Designing an antibody Fv against HxlR

The starting design is an antibody Fv, with a heavy (VH) and a light (VL) variable domain, set against a largely helical face of HxlR, a bacterial helix-turn-helix transcriptional activator. Every structure here is a model, and each gain, loss or lack of change is estimated by computation rather than measured.

Target sequence: MAQKSFEDYMECPFHLAMSVLEGRWKFAILYVLSARGTLRFKELERSVPGISTRMLTKELKHLESHGIVRRVPYATVPPKVEYSLTDIGISVSPVIDEISKWGEQYLASVDPSTS

Starting design: VH: QVQLVQSGAEVKKPGSSVKVSCKASGGNVKYRSISWVRQAPGQGLEWMGWILSVSGWINYAQKFQGRVIITADESSNTAYMELNSLKSEDTAVYYCAKHRRFSLSLTKGSEYDGLDIWGQGTMVTVSS VL: DIVLTQTPLSLPVSLGDQASISCRSSQSLVDNKGNTYLHWYLQKPGQSPKLLIYKVSERYSGVPDRFSGSGSGTDFTLKISRVEAEDLGVYFCSQFDFFTGSTFGAGTKLELK

Predicted structure:
């Protein structure tokens, strides 16, 4: 029987999506950018409670490298860098909302007092 | 029916700390957004912070940042609010309360309904 | 912080009167999705606050239909069409913002003349 390679696994659309989107902080960052639009790093950091500077840097680099977040540096005085969702980044929103909708349904099944 | 039962009244000296408990029954604290609100004698309501334990979101009012710690313990089904470096101005009734509905949405708008279930309140007196 | 200014601070009434309480916000409470998280509470003496109205105009379960909420943007109103004895107490407006938290108005005491 043929052994599945790592490359075969990574070509699966579901696993590709999970490799891009997994993690506690990515949902929070996507939510904040969706809710507030274009933000500078410090504004984003203040908007995601409990995130460290180092963790936010790491997560933004990951999201930028996969085309989910746009980073735009401006050569102004003083200099500024803005972050926003790309078109592909925005297109993830309905998917996450469906997961959240299922999560609310699941919560109601395990804790009926939430309905 | 969800109920929130708070710990009893406390008398504290300035400079000390207080930790108020809020035990939930009829529902799971893990899945709830819990706010803490205080009321000094004869005064209005003052929001202190909130926690959504399942997602790890915690937010503090700027006035209390650095002095307040809000936590939840799933095993005891209890939320906690700890206020440090107490002053006489911290004399108040402290309430825990849950949001009616609290949900996040990236497309259509979130639900942040009002606080529908309140604890009975905990009087904290800081005598100078 | 978002400041909520309530007027009047004291509202003397006779039973059966119509009452109107104003809440003005220092900035618009409409988020970028068009939602407004403005709520109203009643606190009777010696009791915890009770939710009356959430999201501007939604009546909480068990709240009589003589209570109504309205408004948009920065200006909000709670109306009581016919005041009853059980309606006496202090009314608070409140707003919630996911990122900056919640604030309350100073309260309006509804009391008998």
């Amino acid at each position: 029987m043929a052994q599945k390679s790592f490359e075969d696994y990574m070509e699966c659309p579901f696993h590709l999506a999970m490799s891009v989107l997994e993690g506690r902080w990515k949902f929070a960052i996507l939510y904040v950018l969706s809710a507030r639009g274009t933000l500078r790093f410090k504004e984003l950091e203040r908007s995601v409670p409990g995130i460290s500077t180092r963790m936010l840097t790491k997560e933004l680099k990951h999201l930028e490298s996969h085309g989910i977040v746009r980073r735009v540096p401006y050569a102004t005085v003083p200099p500024k860098v803005e972050y926003s969702l790309t078109d592909i980044g925005i297109s993830v929103s309905p998917v996450i909302d469906e997961i959240s909708k299922w999560g609310e349904q699941y919560l109601a099944s395990v804790d009926p007092s939430t309905s | 029916q969800v109920q929130l039962v708070q710990s009893g009244a406390e008398v504290k000296k300035p400079g000390s700390s207080v930790k108020v408990s809020c035990k939930a029954s009829g529902g799971n604290v893990k899945y709830r957004s819990i706010s803490w609100v205080r009321q000094a004698p004869g005064q209005g309501l003052e929001w202190m912070g909130w926690i959504l334990s399942v997602s790890g979101w915690i937010n503090y009012a700027q006035k209390f940042q650095g002095r307040v710690i809000i936590t939840a313990d799933e095993s005891s089904n209890t939320a906690y609010m700890e206020l440090n470096s107490l002053k006489s101005e911290d004399t108040a009734v402290y309430y825990c309360a849950k949001h009616r509905r609290f949900s996040l949405s990236l497309t259509k708008g979130s639900e942040y309904d009002g606080l529908d279930i309140w604890g009975q309140g905990t009087m904290v007196t800081v005598s100078s | 912080d978002i400041v909520l200014t309530q007027t009047p601070l004291s509202l003397p009434v006779s039973l059966g009167d119509q009452a109107s309480i104003s809440c003005r916000s220092s900035q618009s409470l409409v988020d970028n999705k068009g939602n407004t998280y403005l709520h109203w509470y009643l606190q009777k003496p010696g009791q915890s606050p009770k939710l009356l109205i959430y999201k501007v105009s939604e009546r909480y379960s068990g709240v009589p239909d003589r209570f109504s909420g309205s408004g948009s943007g920065t200006d909000f109103t709670l109306k009581i069409s016919r005041v009853e004895a059980e309606d006496l107490g202090v009314y608070f407006c409140s707003q919630f913002d996911f990122f900056t938290g919640s604030t309350f108005g100073a309260g309006t005491k509804l009391e008998l003349k």

Numbering runs sequentially along each chain, not by an antibody scheme. Binder residues carry VH or VL, and the others belong to the target.

In CDR-H3, VH Leu104 and VH Leu106 rest against the target's Phe27 and Tyr31, VH Ser105 and VH Thr107 hydrogen-bond to Asp97, and VH Arg101 forms a salt bridge with Glu104. CDR-H2 lies by Arg24, Ala28 and Pro49, while CDR-H1 reaches Asp111 and Ser113 near the target's C-terminus. The VL loops meet the stretch from Tyr31 to Arg36, along with Ser47. Each variant is compared with the working design, meaning the best one so far.

1. What happens when VH Y112I replaces a tyrosine in CDR-H3 with isoleucine? The substitution is predicted to be advantageous and enters the working design. The tyrosine hydrogen-bonds to the target's Tyr31, whereas the isoleucine has no lasting contact with the target, and VH Ser110 loses its bond to Tyr31 too. Elsewhere, VH Trp57 gains packing on Trp25, VL Phe98 reaches Pro49, and the backbone of VH Ile58 bonds to that of Gly50. The benefit may therefore be indirect, with the smaller side chain letting other loops settle against the target.

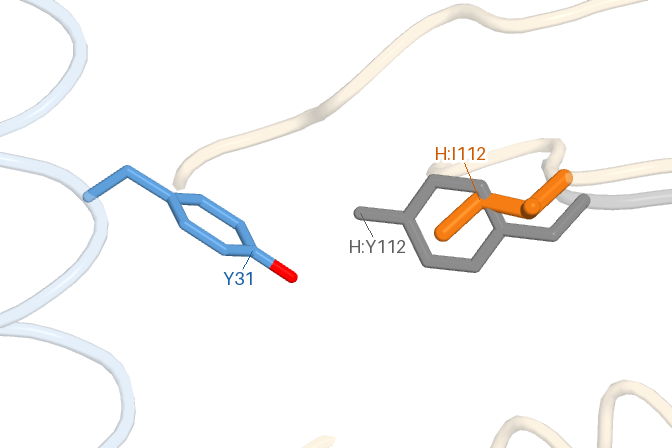
VH Y112I beside the target's Tyr31, with the old side chain in gray, the new one in orange and target residues in blue, as in all the close-ups. Throughout, dashed lines are the polar contacts of just the one model drawn; only those that persist from model to model count as bonds in the text.

2. How does VH L106I, which moves a side-chain branch in CDR-H3, compare? It ranks about the same, so leucine stays. Both residues fit against the target's Phe27, Leu30, Tyr31, Ser93 and Ile96, and both make backbone hydrogen bonds to Ser34 and Asp97. Isoleucine also leans on Asp97, with no evident benefit. This largely hydrophobic site between helices seems to accept either shape of a medium-sized aliphatic side chain.

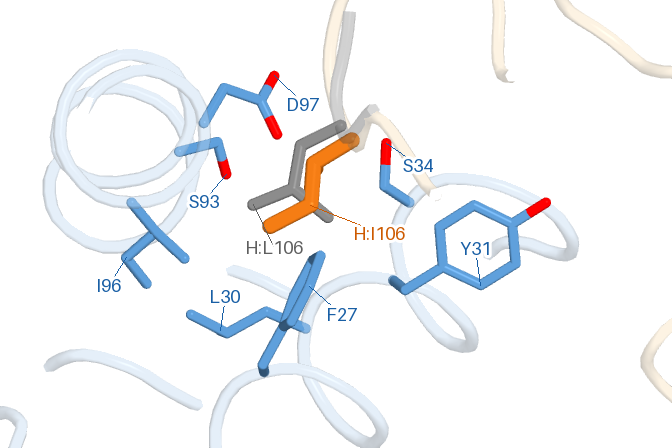
VH L106I among the target's Phe27, Leu30, Tyr31, Ser34, Ser93, Ile96 and Asp97.

3. What does VH W50R do in CDR-H2? The modelled interaction gets weaker, and the variant is set aside. The tryptophan only grazes the target's Pro49, and the arginine finds no steady partner. VH Trp57 also loses its packing on Pro49, and polar contacts gained in CDR-H3 do not compensate. A plausible reading is that the large ring supports its neighbours in a way that a flexible, charged chain cannot.

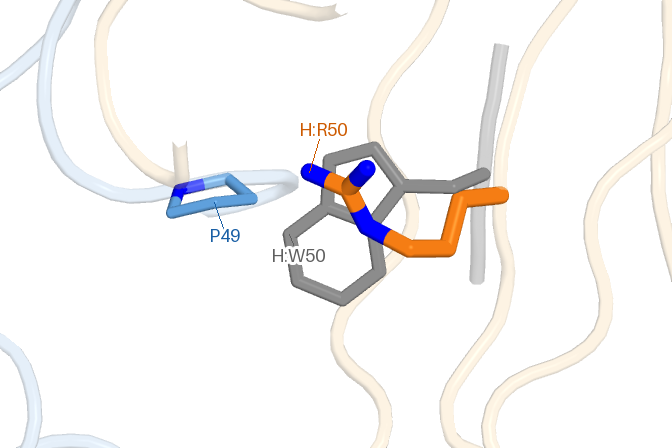
VH W50R near the target's Pro49.

4. Further along CDR-H2, what follows from exchanging one ring for another with VH W57H? This variant ranks lower, and tryptophan is retained. Its broad indole covers the target's Trp25, Phe27, Ala28 and Pro49, while histidine keeps only Pro49. The neighbouring backbone bond from VH Ile58 to Gly50 disappears as well. The smaller, more polar ring is probably unable to span this hydrophobic surface.

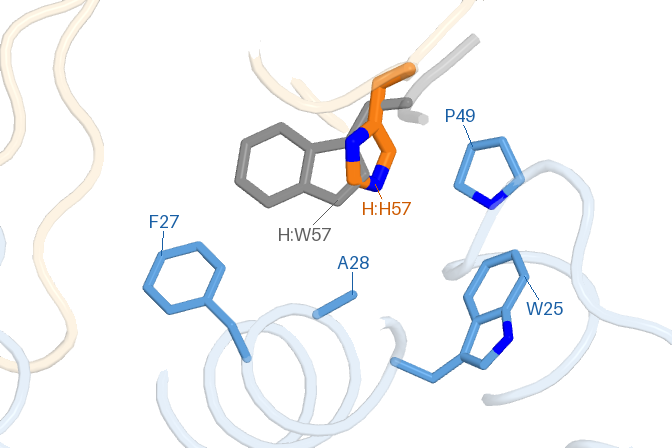
VH W57H with the target's Trp25, Phe27, Ala28 and Pro49.

5. In CDR-L3, what is the effect of VL F99K? It is predicted to be severely damaging and is not kept. The phenylalanine lies against the target's Tyr31, Val32, Ala35, Arg36 and Ser47. With lysine, the Fv cannot be placed reliably on the target, so there are no new contacts to interpret. One likely difficulty is that a long, positively charged chain would sit on a partly nonpolar surface close to Arg36 and Arg46.

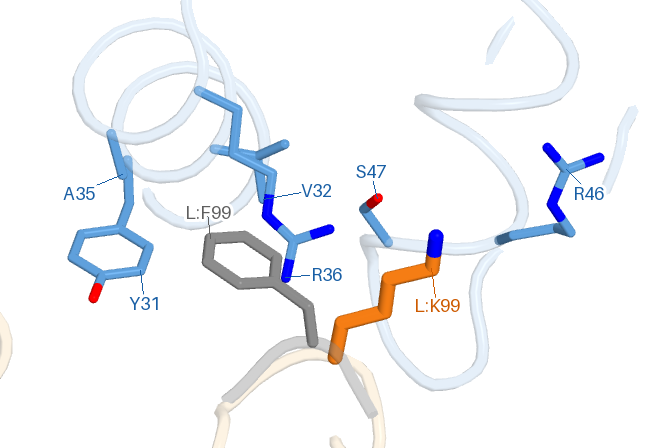
VL F99K with the target's Tyr31, Val32, Ala35, Arg36, Arg46 and Ser47.

6. How does the design respond to VH S55L, a larger and more hydrophobic residue in CDR-H2? The substitution is predicted to be tolerated, though without a gain, and serine remains. Either side chain merely brushes the target's Arg24 and Trp25. The variant loses the packing of VH Trp57 on Trp25 and the backbone bond to Gly50, yet its rank hardly moves. The position appears too peripheral for extra hydrophobic bulk to help.

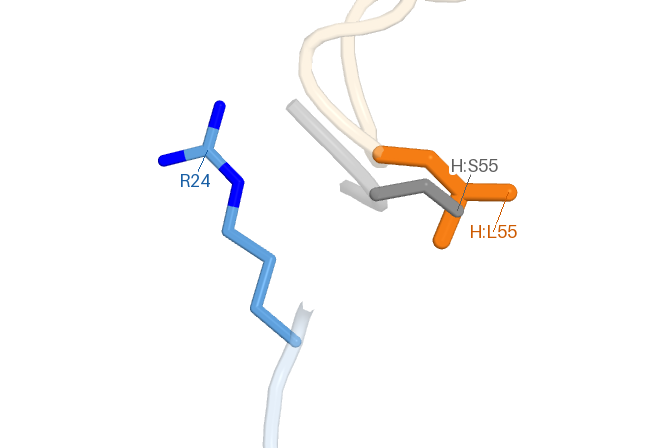
VH S55L beside the target's Arg24.

7. Back in CDR-H3, what comes of VH L106D? The variant ranks far lower and is dropped. Leucine fills the site lined by the target's Phe27, Leu30, Tyr31 and Ile96, but with aspartate no dependable arrangement of the complex emerges. Burying a carboxylate there would mean stripping away its water and placing it near the like charge of Asp97. Since isoleucine is tolerated, hydrophobic character seems to matter more than exact shape.

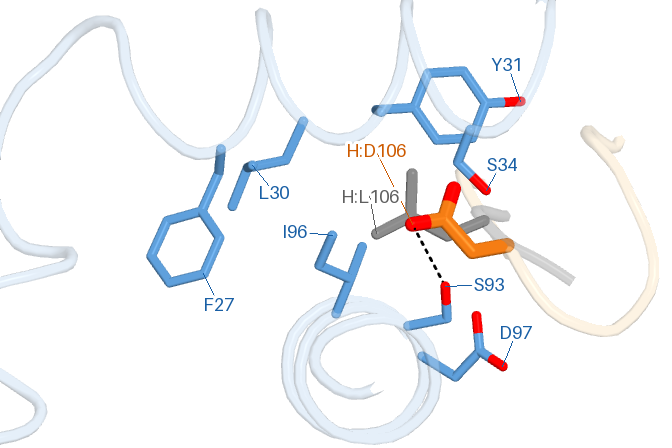
VH L106D with the target's Phe27, Leu30, Tyr31, Ser34, Ser93, Ile96 and Asp97.

8. What happens when VL K33T shortens a side chain in CDR-L1? Predicted binding weakens, so lysine stays. In the working design it makes only glancing contact with the target's Ser34, and threonine has no steady contact at all. Next door, VL Asn32 loses its hydrogen bonds to the backbone of Ser34 and Ala35, and the more distant VH Ile58 bond to Gly50 also goes. The cost may come from a shift in the loop, more than from the lysine's own contact.

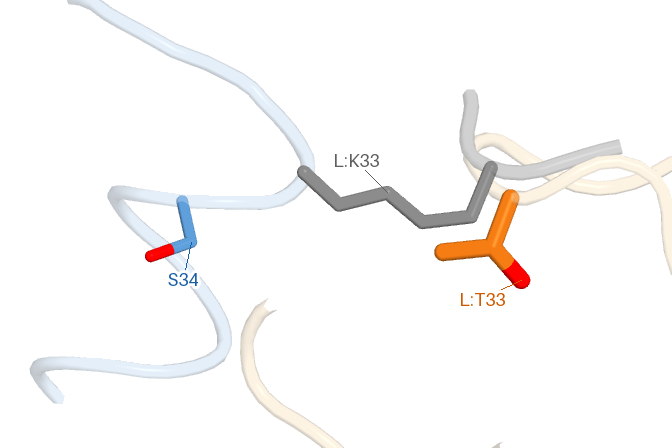
VL K33T near the target's Ser34.

9. What does removing a charge from CDR-H1 with VH R32N do? The predicted effect is neutral, and the working design keeps its arginine. That residue forms a salt bridge with the target's Asp111, hydrogen-bonds to Ser113 and rests on Thr114, whereas asparagine only skims Ser113 and Thr114. Contacts with this probably mobile, exposed tail may be worth little. Alternatively, new contacts from VH Trp50 to Pro49 and from VH Ser103 to Glu104 may offset the loss.

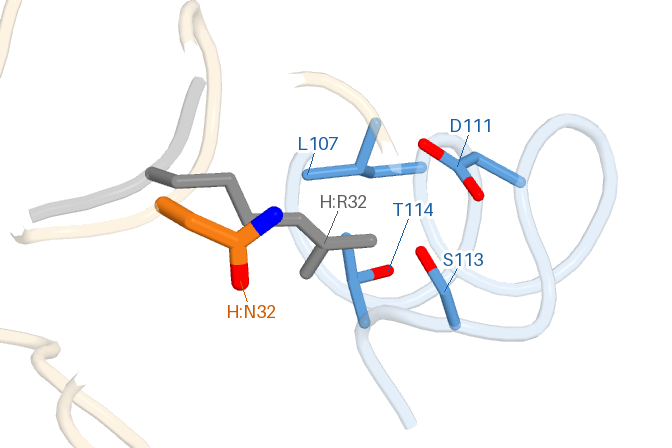
VH R32N with the target's Leu107, Asp111, Ser113 and Thr114.

10. Returning to CDR-L3, how does VL F99S fare? The modelled interaction gets stronger, and serine joins VH Y112I in the working design. The phenylalanine's packing on the target's Tyr31, Val32, Ala35 and Arg36 is given up, while serine stays against Ser47 and hydrogen-bonds to its backbone. The adjacent VL Phe98 now packs on Ala28 and Val32, suggesting that the smaller residue makes room for it. Set beside the lysine variant, this implies that the position can do without a ring, provided the replacement is compact and uncharged.

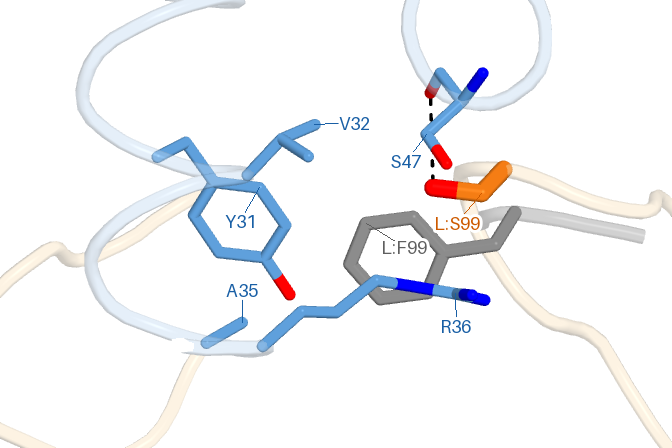
VL F99S with the target's Tyr31, Val32, Ala35, Arg36 and Ser47.

11. What is the result of VH L104H in CDR-H3? The prediction is heavily damaging, and leucine is kept. It packs against the aromatic rings of the target's Phe27 and Tyr31, while the histidine variant has no well-defined position on the target. A rigid, polar ring may fit poorly there or leave its hydrogen-bonding groups unsatisfied, though the uncertain model cannot show which.

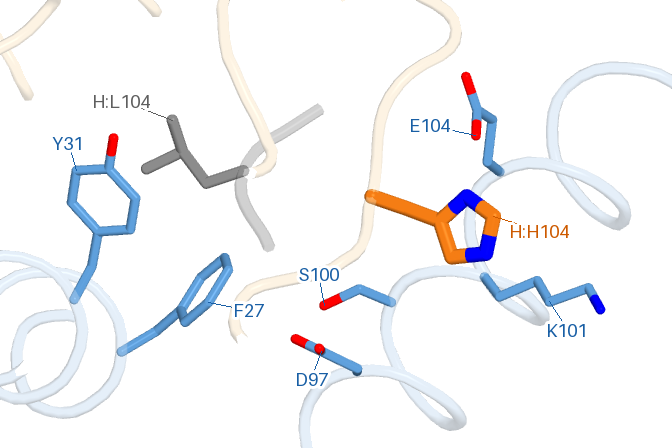
VH L104H laid onto the earlier design's pose, with the target's Phe27, Tyr31, Asp97, Ser100, Lys101 and Glu104.

12. One position along, how does VH S105G compare? It ranks lower and is not carried forward. Serine hydrogen-bonds to the target's Asp97, whereas glycine makes only faint contact with Asp97 and Tyr31. A hydroxyl is a good partner for a carboxylate, so losing it is the simplest explanation. Glycine may also loosen the backbone between VH Leu104 and VH Leu106.

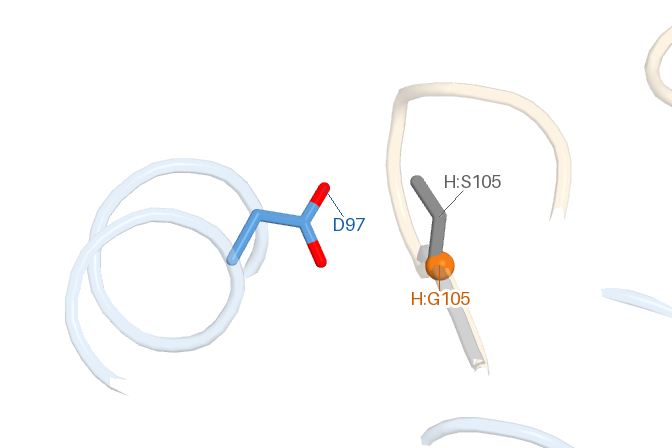
VH S105G beside the target's Asp97.

13. What happens when VH I58G removes a side chain from CDR-H2? This substitution is predicted to be advantageous, and the working design takes it up alongside VH Y112I and VL F99S. With isoleucine, the backbone here hydrogen-bonds to that of the target's Gly50; with glycine, it pairs with Pro49 as well. VH Trp57 gains a bond to the backbone of Arg24, while VH Ser53 loses its bond to that residue. Glycine's small size and conformational freedom probably let the two loops lie closer together.

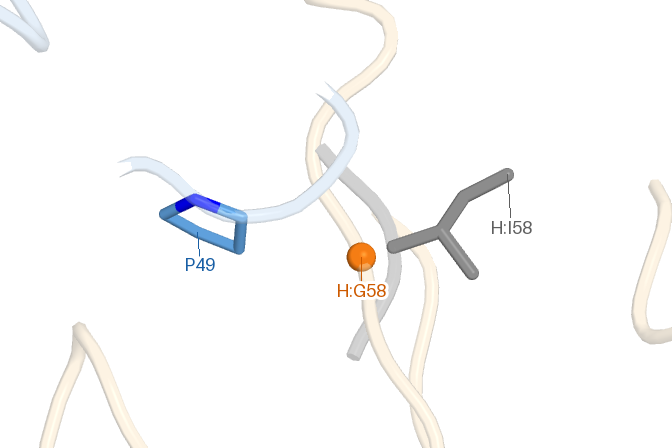
VH I58G next to the target's Pro49.

14. At the same position, what does VH G58N bring? The modelled interaction weakens, so glycine remains. Asparagine keeps the backbone bond to the target's Gly50 but loses the one to Pro49, and VH Trp57 no longer bonds to Arg24. Further away, VL Asn32 and VL Lys33 lose bonds to Ala35 and Ser34, respectively. Polar asparagine and hydrophobic isoleucine both rank below glycine, which suggests that having a side chain at all hinders the backbone pairing.

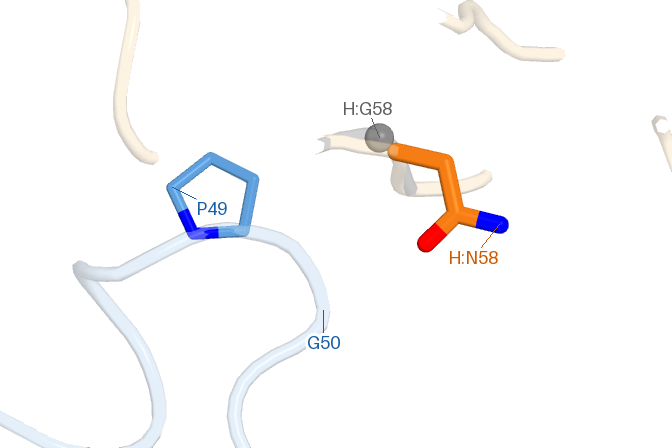
VH G58N with the target's Pro49 and Gly50.

15. In CDR-H1, what is the effect of VH N28T? The rank is essentially unchanged, and asparagine stays. Both residues hydrogen-bond through their backbone to the target's Asp111, and threonine adds a side-chain bond to it. As with VH R32N, altering polar contacts with the tail makes little difference, perhaps because water competes well for such exposed groups.

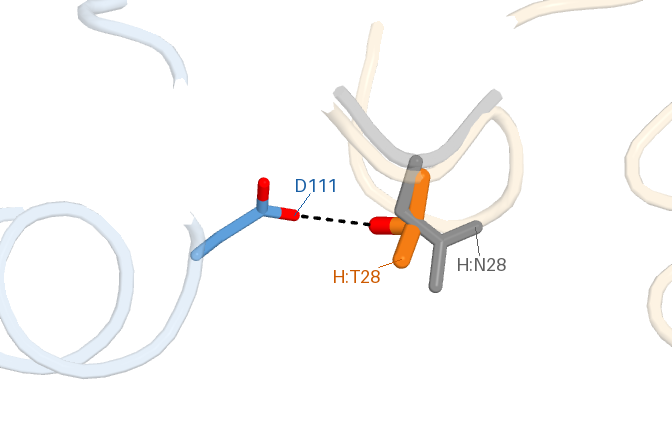
VH N28T beside the target's Asp111.

The best design overall carries VH Y112I/I58G and VL F99S. It ranks far higher than the starting design, and its interface is predicted with confidence.

Final design: VH: QVQLVQSGAEVKKPGSSVKVSCKASGGNVKYRSISWVRQAPGQGLEWMGWILSVSGWGNYAQKFQGRVIITADESSNTAYMELNSLKSEDTAVYYCAKHRRFSLSLTKGSEIDGLDIWGQGTMVTVSS VL: DIVLTQTPLSLPVSLGDQASISCRSSQSLVDNKGNTYLHWYLQKPGQSPKLLIYKVSERYSGVPDRFSGSGSGTDFTLKISRVEAEDLGVYFCSQFDFSTGSTFGAGTKLELK

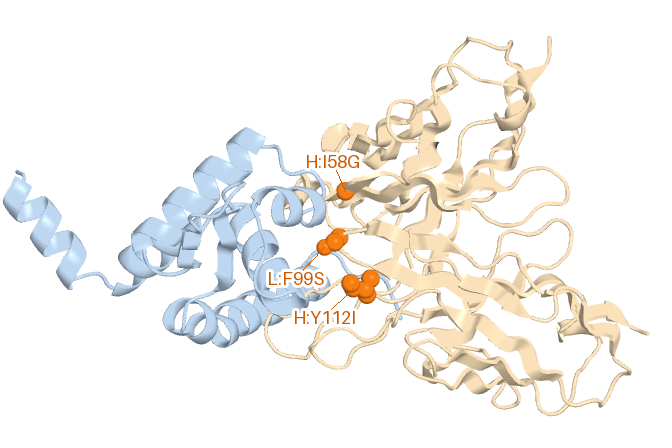
The whole final complex, with the target in pale blue, the binder in pale orange and the side chains that differ from the start as orange spheres.

The predictions favor a binder that covers the hydrophobic surface around the target's Phe27 and Tyr31. That calls for leucine at VH 104, leucine or isoleucine at VH 106, and a broad aromatic ring at VH 57, with VL Phe98 packing alongside. Around this core, they favor a hydroxyl at VH 105 for Asp97, and keeping VH Trp50 and VL Lys33, which seem to support their neighbours.

Smaller residues are favored at three positions: glycine at VH 58 for backbone pairing with Pro49 and Gly50, serine at VL 99 for the backbone of Ser47, and isoleucine in place of tyrosine at VH 112. The changes to avoid are charge at VH 106, positive charge at VL 99 or VH 50, and histidine at VH 104 or VH 57. Extra bulk at VH 55 and altered polar contacts with the target's tail are predicted to make little difference.